# Shaping a nanobody against FliS

The target is FliS, a flagellar export chaperone from Chromobacterium. Its site is a largely helical surface where hydrophobic side chains lie among charged ones.

Target sequence: MEYAAVDNYTRAHVDMRLVGASPVELVLLLTDGLLEELCRVKSHILHQRLAEKEKSVDKCLRILHGLSASLDLERQDSLAHEMDKLYMHCAWKLNDASARLVVEPLDEVIKLTSDIREGWQNAFDENR

Starting nanobody: EVQLVESGGGLVQAGGSLRLSCVASGITSNLFWAAWYRQPPGNERDWVATILGETTLYADSVKGRFTVSRDNAKNTLYLQMNSLEPEDTATYYCWDAIRKIWGQGTLVTVSS

A model of the two together, with the target as the first chain:
Amino acid sequence: MEYAAVDNYTRAHVDMRLVGASPVELVLLLTDGLLEELCRVKSHILHQRLAEKEKSVDKCLRILHGLSASLDLERQDSLAHEMDKLYMHCAWKLNDASARLVVEPLDEVIKLTSDIREGWQNAFDENR
Amino acid sequence: EVQLVESGGGLVQAGGSLRLSCVASGITSNLFWAAWYRQPPGNERDWVATILGETTLYADSVKGRFTVSRDNAKNTLYLQMNSLEPEDTATYYCWDAIRKIWGQGTLVTVSS
């Protein structure tokens, strides 16, 4: 089982907070977790903590996979297709930053993740 | 009621340029998350470009030729199309991802 070790931090955090949460609230929580972990990757690269960097990258990729896997691409909602493109782009840039041990592509992913979070927040606010 | 109205389409020679506009009315916030799509004659609607906050993404077929931008003061989304090719011929639609609404479209015809 490939996701049995999925992000105990994110799952524990999510489990305690998601009773009764809407799908948008779940996505916001996971996106916040992703943003926090991306900042940890940046810190690990800058301080040359390579083992910790690999763990944080893996956690980021698992969160991205979970967000992407939750999308209903078979529906007519083009929002799911937009999000799939954005998550794929994030994963690609994160892998690039990790492989090259540079922060510039990572800063781009952090900015994009922040914009994604704001986009979801705006969508949540419009639907209240 | 929120409405999106595209304009700026028309007939242009290959190699030419056009700037499309999409004006949003009835919104209380800006077009933070919006996109351009296009539908070539007899074909399905294809994604062209997305703007989300300050981030922009482009389809491979238009990257380097098209630029999406936004003017929050005018609630307007723009698509600058350069180096147009006959394959760019389509009805262009803007889409508000937050409110899930489409404009009515503006036709672009690129002649060879």
């Amino acid at each position: 089982m490939e996701y049995a070790a999925v992000d105990n931090y994110t799952r524990a955090h999510v489990d305690m907070r998601l009773v009764g949460a809407s799908p948008v609230e779940l996505v916001l929580l996971l996106t916040d977790g992703l943003l926090e972990e991306l900042c940890r990757v940046k810190s690990h690269i800058l301080h040359q903590r390579l083992a910790e960097k690999e763990k944080s990258v893996d956690k980021c990729l698992r969160i991205l996979h979970g967000l992407s896997a939750s999308l209903d691409l078979e529906r007519q909602d083009s929002l799911a297709h937009e999000m799939d493109k954005l998550y794929m782009h994030c994963a690609w840039k994160l892998n690039d930053a990790s492989a090259r041990l540079v922060v510039e592509p990572l800063d781009e992913v952090i900015k994009l993740t922040s914009d994604i979070r704001e986009g979801w927040q705006n969508a949540f606010d419009e639907n209240r | 009621e929120v409405q999106l109205v595209e304009s700026g389409g028309g007939l242009v020679q290959a190699g030419g340029s056009l700037r499309l506009s999409c004006v949003a009315s009835g919104i209380t916030s800006n077009l933070f998350w919006a996109a351009w799509y296009r539908q070539p004659p007899g074909n399905e609607r294809d994604w062209v470009a997305t703007i989300l906050g300050e981030t922009t993404l482009y389809a491979d077929s238009v990257k380097g030729r098209f630029t999406v931008s936004r003017d929050n003061a005018k609630n307007t989304l723009y698509l600058q199309m350069n180096s147009l090719e006959p394959e760019d011929t389509a009805t262009y639609y803007c889409w508000d991802a937050i409110r899930k609404i489409w404009g009515q479209g503006t036709l672009v015809t690129v002649s060879s």

All structures and outcomes here are computed predictions, untested by experiment. Numbering is sequential along each chain and follows no antibody scheme.

At the start, the binder's CDR1 loop lies over target Gly119, CDR2 meets target Leu86 and the Asp115 region, and CDR3 reaches target Leu79 and Glu126. Binder Tyr37, Trp47 and Thr50 hydrogen-bond to target Glu82. Every substitution is made in the current lead, the best binder so far.

## CDR2 and the surface around target Leu86 and Asp115

Q: Binder Leu52 rests against target Asp115 and Ile116. What does Leu52→Gly do?

A: The modelled interaction gets weaker, and the mutant cannot be placed reliably, so its contacts are unknown. Glycine probably gives up useful packing and loosens the loop.

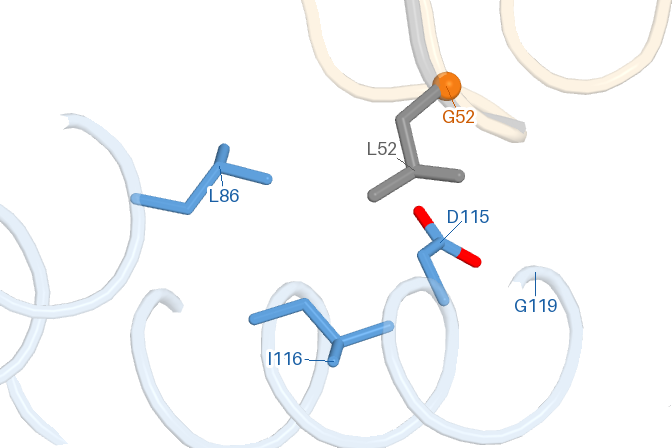
Leu52→Gly overlaid on the earlier pose, with the old side chain gray, the new residue orange, and target Leu86, Asp115, Ile116 and Gly119 blue. The close-ups each come from a single predicted structure, whose polar contacts are dashed; the text follows the consensus of the predictions, so the two can differ.

Q: Binder Glu54 forms a salt bridge with target Lys111 and a backbone hydrogen bond to target Asp115. How does Glu54→Pro fare?

A: It is inferior by the score, with no dependable pose. Proline lacks both a charge and a backbone amide hydrogen, so it may forfeit both links.

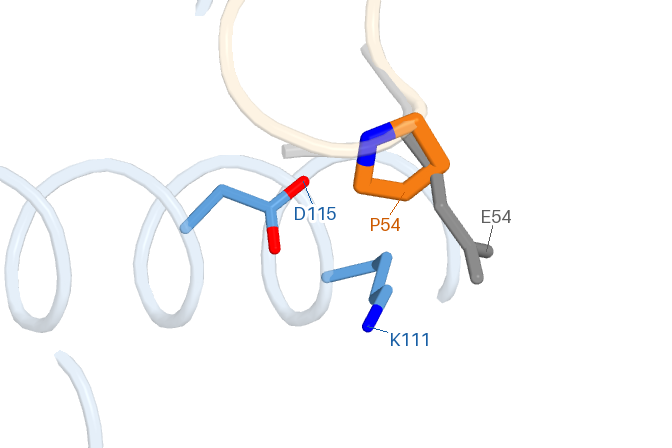
Glu54→Pro beside target Lys111 and Asp115.

Q: Binder Leu52 contacts target Asp115 and Ile116, Gly53 grazes target Asp115, and Leu57 meets target Leu86. What follows from Leu52→Val + Gly53→Phe + Leu57→Ile?

A: The modelled interaction weakens and the placement is uncertain. Phenylalanine may crowd the loop, but the three effects are not separated here.

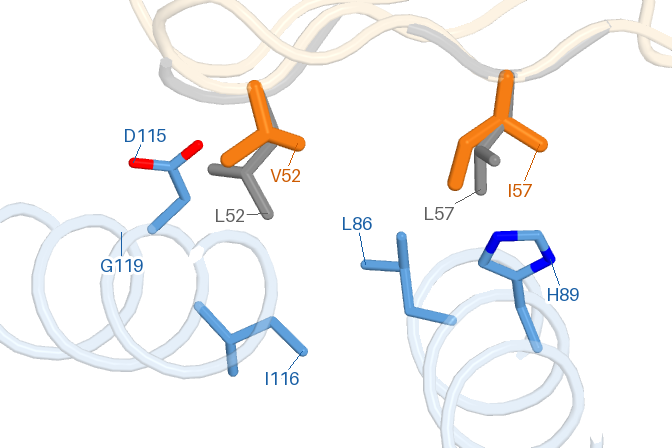
Leu52→Val and Leu57→Ile overlaid on the earlier pose, near target Leu86, His89, Asp115 and Ile116.

Q: Binder Thr50 hydrogen-bonds to target Glu82, while Leu52 lies against target Asp115 and Ile116. What about Thr50→His + Leu52→Arg?

A: By the score this mutant is inferior, and no clear pose emerges. Despite the acidic neighbours, the larger side chains may not fit.

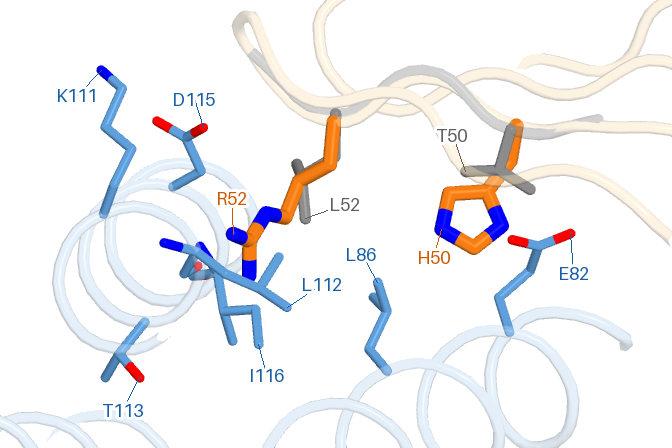
Thr50→His + Leu52→Arg overlaid on the earlier pose, near target Glu82, Leu86, Asp115 and Ile116.

Q: Binder Leu57 touches target Leu86. What happens with Leu57→Tyr?

A: The result is a weaker modelled interaction with unresolved geometry. A long, polar-tipped ring may suit this spot less than a compact aliphatic group.

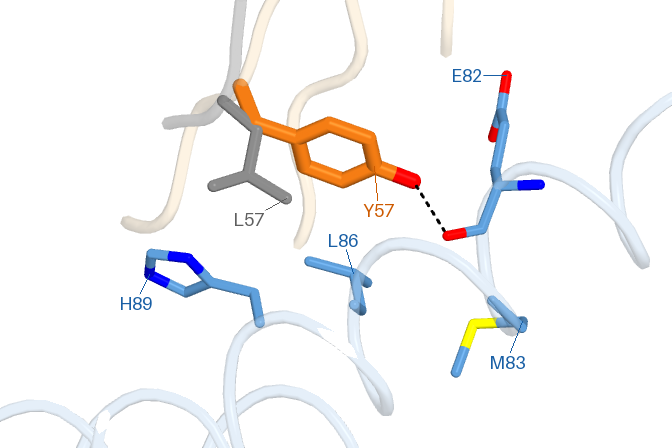
Leu57→Tyr with target Glu82, Met83, Leu86 and His89.

Q: Leu52→Lys + Leu57→Gly replaces the leucine facing target Asp115 and Ile116 and the one facing target Leu86. How does it compare?

A: It scores as inferior and lacks a trustworthy pose. Losing two branched hydrophobic side chains plausibly costs more than lysine could gain near target Asp115.

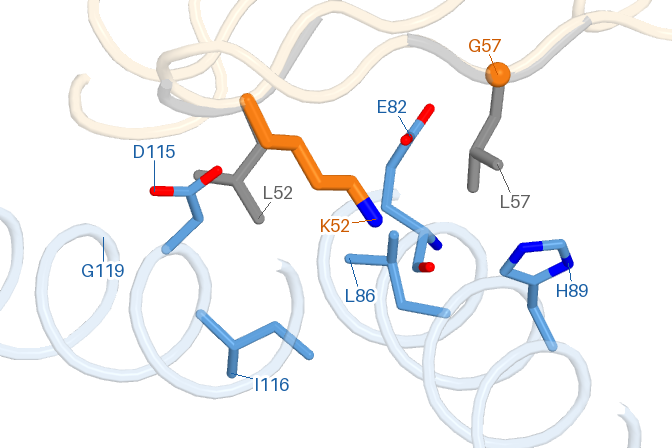
Leu52→Lys + Leu57→Gly overlaid on the earlier pose, near target Leu86, His89, Asp115 and Ile116.

Q: Binder Gly53 skims target Asp115, and Leu57 leans on target Leu86. What does Gly53→Asp + Leu57→Tyr do?

A: The modelled interaction is weaker, its contacts undetermined. Tyrosine is already unfavorable alone, and aspartate might add repulsion from target Asp115.

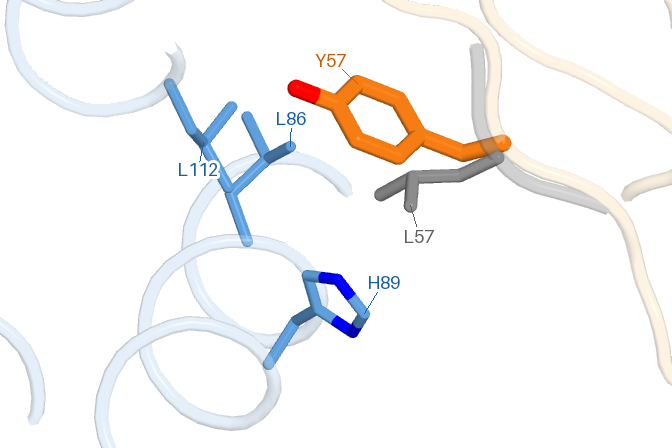
Leu57→Tyr overlaid on the earlier pose, near target Leu86, His89 and Leu112.

Q: Leu52→Ser puts a small polar group where leucine meets target Asp115 and Ile116. What is the outcome?

A: The mutant is inferior by the score, so the starting design remains the current lead. No firm pose is available, but serine, like glycine, probably offers too little hydrophobic surface.

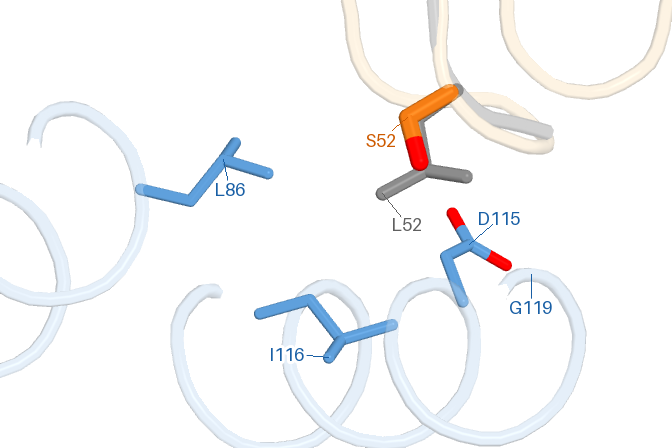
Leu52→Ser overlaid on the earlier pose, near target Leu86, Asp115, Ile116 and Gly119.

Q: Leu57→Ile moves the branch point of the side chain touching target Leu86. How does the design respond?

A: The modelled interaction gets stronger, and this mutant becomes the current lead. Ile57 keeps target Leu86 and also reaches target His89, which suggests a better fit of shape. Elsewhere, binder Arg99 loses its salt bridge with target Glu126.

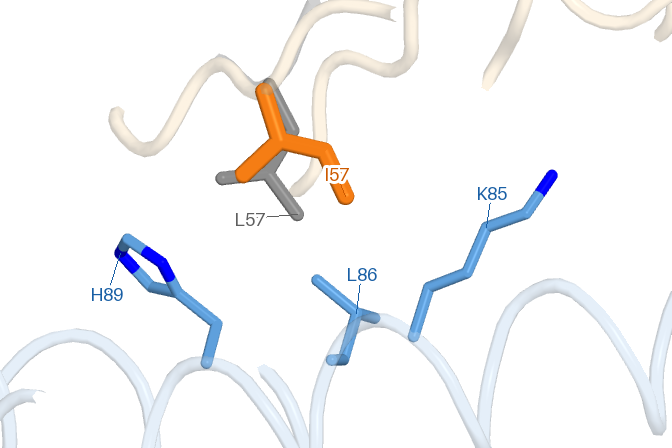
Leu57→Ile with target Lys85, Leu86 and His89.

## The three loops along the helix bearing target Gly119

Q: In CDR3, Ile98 sits against target Asn122 and Glu126. What does Ile98→Tyr do?

A: It weakens the modelled interaction. With no reliable placement of the ring, the contacts do not explain why.

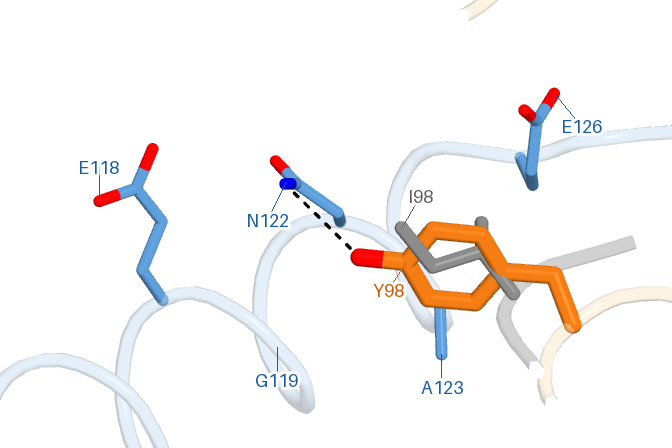
Ile98→Tyr with target Gly119, Asn122, Ala123 and Glu126.

Q: Phe32 in CDR1 covers target Asp115, Glu118 and Gly119. Binder Ile57 meets target Leu86 and His89, and binder Ile98 meets target Asn122 and Glu126. How does Phe32→Arg + Ile57→Glu + Ile98→Phe fare?

A: It is far inferior by the score, with no credible pose. Placing charges at two packing positions is a plausible cause, though neither is tested alone.

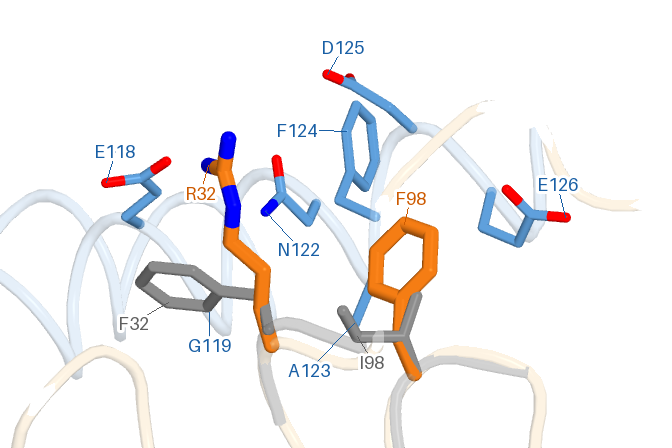
Phe32→Arg and Ile98→Phe overlaid on the earlier pose, near target Glu118, Gly119, Asn122 and Glu126.

Q: Binder Leu52 contacts target Asp115 and Ile116, Thr55 contacts target Leu112, and Arg99 now only brushes target Glu126. What comes of Leu52→Pro + Thr55→Ile + Arg99→Lys?

A: The modelled interaction becomes much weaker and the pose is uncertain. Proline may distort CDR2, and isoleucine removes a hydroxyl near target Asp115.

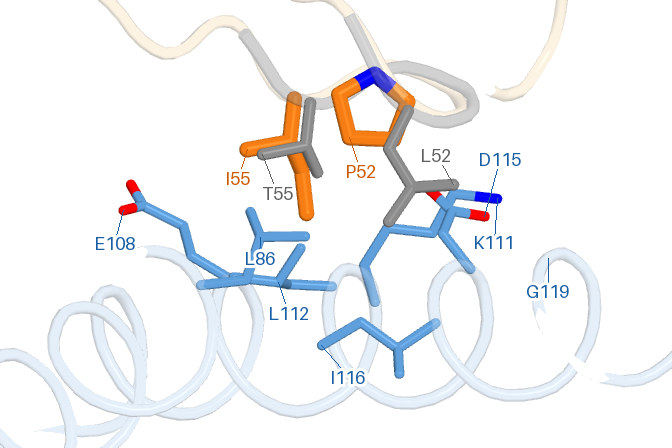
Leu52→Pro and Thr55→Ile overlaid on the earlier pose, near target Leu86, Leu112, Asp115 and Ile116.

Q: Ala97 in CDR3 makes only glancing contact with target Leu79. What does Ala97→Phe do?

A: By the score, the mutant is far inferior. Its contacts cannot be assigned, though the ring may be hard to accommodate in this version of the binder.

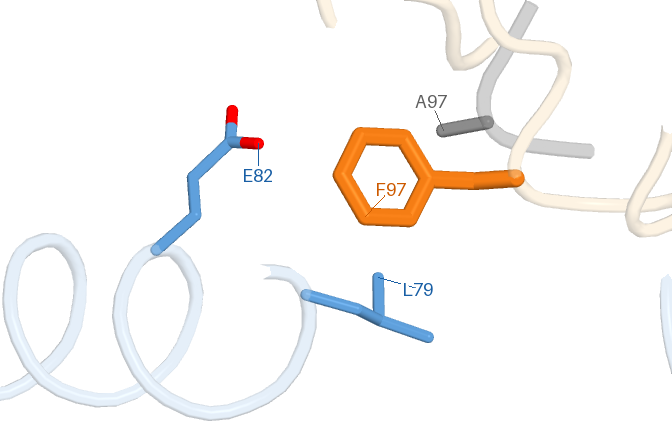
Ala97→Phe with target Leu79 and Glu82.

Q: Binder Phe32 lies over target Asp115, Glu118 and Gly119, Gly53 grazes target Asp115, and Ile57 touches target Leu86 and His89. What about Phe32→Tyr + Gly53→Ser + Ile57→Val?

A: Although each substitution is modest, the modelled interaction gets much weaker, without a settled pose. Lost glycine flexibility or reduced packing could contribute.

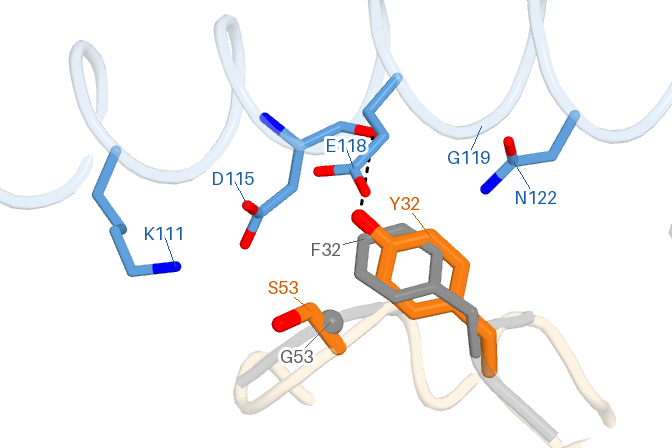
Phe32→Tyr and Gly53→Ser with target Lys111, Asp115, Glu118 and Gly119.

Q: Binder Leu52 meets target Asp115 and Ile116, Thr55 meets target Leu112, and Ile98 meets target Asn122 and Glu126. How does Leu52→Val + Thr55→Ser + Ile98→Tyr compare?

A: It is superior by the score and becomes the current lead. Val52 contacts target Leu86 and Asp115, and Ser55 hydrogen-bonds to that aspartate through both backbone and side chain. Tyr98 hydrogen-bonds to target Asn122 and the backbone of target Gly119. Binder Arg99 regains its salt bridge, while binder Trp33 leaves target Leu79.

The added hydrogen bonds may explain the gain. Val52 and Tyr98 each appear in an earlier inferior mutant, so the combination seems to matter.

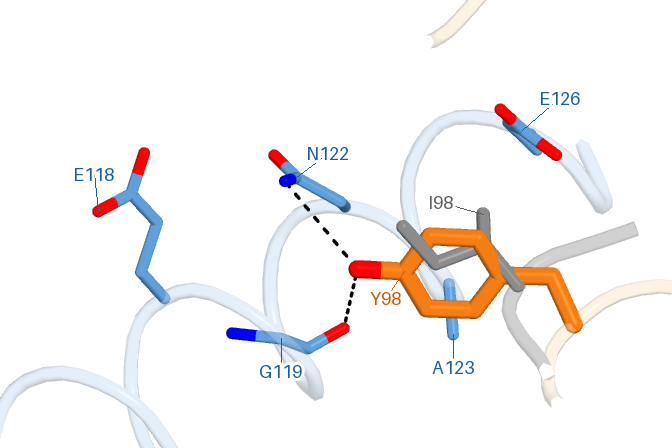
Ile98→Tyr with target Glu118, Gly119, Asn122, Ala123 and Glu126.

## CDR3 and the surface around target Leu79

Q: Binder Ala97 still scarcely reaches target Leu79. What does Ala97→Phe do in the current lead?

A: This time the modelled interaction strengthens, and the substitution is kept. Phe97 nestles against target Leu79 and Trp120. Binder Trp33 also gains target Trp120, and binder Val52 gains target Ile116. The ring probably completes a hydrophobic cluster that the three preceding substitutions make accessible.

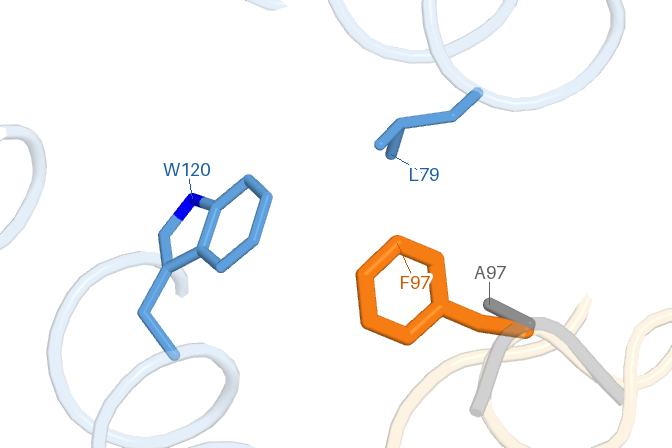
Ala97→Phe with target Leu79 and Trp120.

Q: Binder Tyr98 hydrogen-bonds to the backbone of target Gly119 and contacts target Asn122 and Ala123. Binder Lys100 touches target Gln76. What follows from Tyr98→Arg + Lys100→Gln?

A: Superior by the score, this mutant takes over as the current lead. Arg98 forms a salt bridge with target Glu126, and Gln100 lies against target Leu79. Binder Trp33 adds a hydrogen bond to target Glu82, and binder Thr50 reaches target Leu86. Charge pairing is a likely contributor, but neither substitution is isolated.

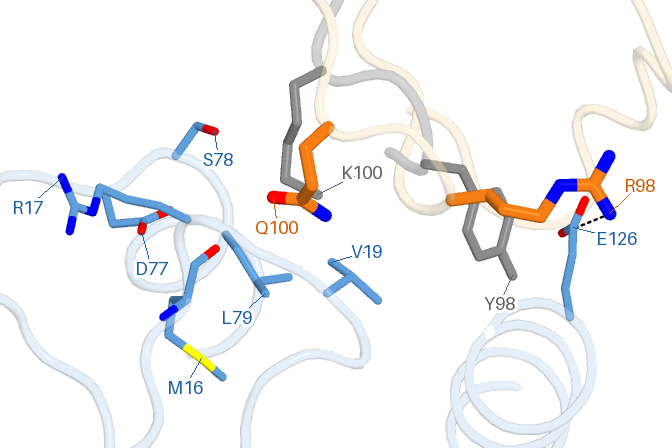
Tyr98→Arg + Lys100→Gln with target Asp77, Ser78, Leu79 and Glu126.

Q: Binder Gly53 skims target Asp115, while Ser55 hydrogen-bonds to it and touches target Leu112. Binder Phe97 contacts target Leu79, Gly119 and Trp120. What does Gly53→Asn + Ser55→Gly + Phe97→Trp do?

A: A far weaker modelled interaction results, and the current lead stands. No pose is dependable, but glycine removes a bonding hydroxyl and tryptophan may overfill the hydrophobic patch.

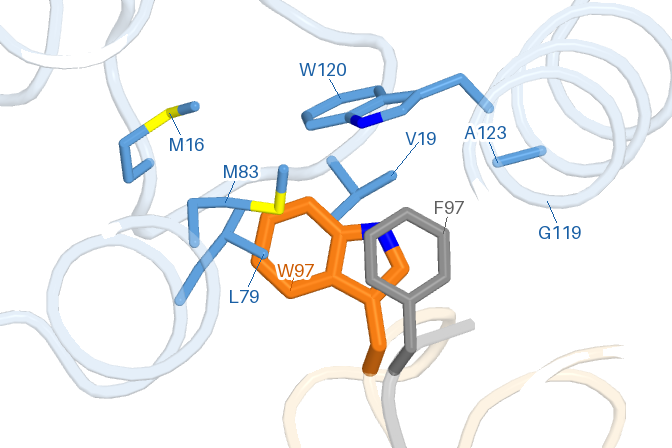
Phe97→Trp overlaid on the earlier pose, near target Leu79, Met83, Gly119 and Trp120.

## The whole interface

The best design carries Leu52→Val + Thr55→Ser + Leu57→Ile + Ala97→Phe + Ile98→Arg + Lys100→Gln. It is far superior to the start by the score, and its interface is predicted with confidence.

Final sequence: EVQLVESGGGLVQAGGSLRLSCVASGITSNLFWAAWYRQPPGNERDWVATIVGESTIYADSVKGRFTVSRDNAKNTLYLQMNSLEPEDTATYYCWDFRRQIWGQGTLVTVSS

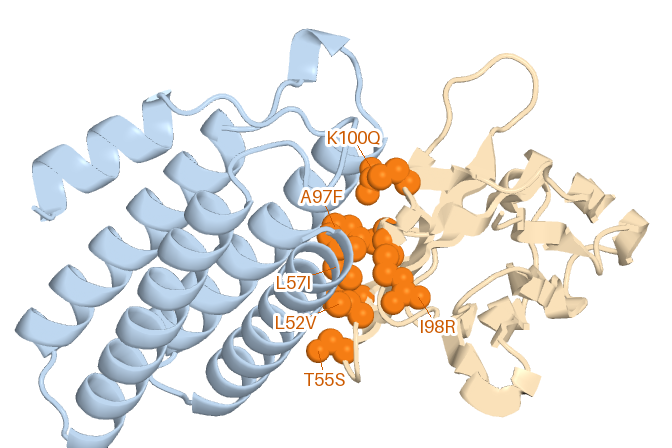
The final complex, with the target pale blue, the binder pale orange and side chains that differ from the start as orange spheres.

The predictions favor an aromatic center, with binder Trp33, Trp95 and Phe97 together covering target Leu79, Met83, Ile116 and Trp120, and binder Phe32 lying over target Gly119. Beside it they favor compact, branched hydrophobic residues: binder Val52 against target Ile116, and binder Ile57 against target Leu86 and His89.

The target's charges are best met by polar partners. Target Glu82 takes hydrogen bonds from binder Trp33, Tyr37 and Thr50, and target Asp115 from binder Ser55 and the CDR2 backbone. Salt bridges join binder Glu54 to target Lys111 and binder Arg98 to target Glu126.

In the binder, the predictions disfavor glycine or serine at 52, proline at 54 and tyrosine at 57. Charges at 52 or 57 and replacements of Gly53 also appear only in inferior mutants, though always alongside other substitutions. Aromatic residues at 97 and 98 depend on context, and are favored here only when Val52 and Ser55 are also present.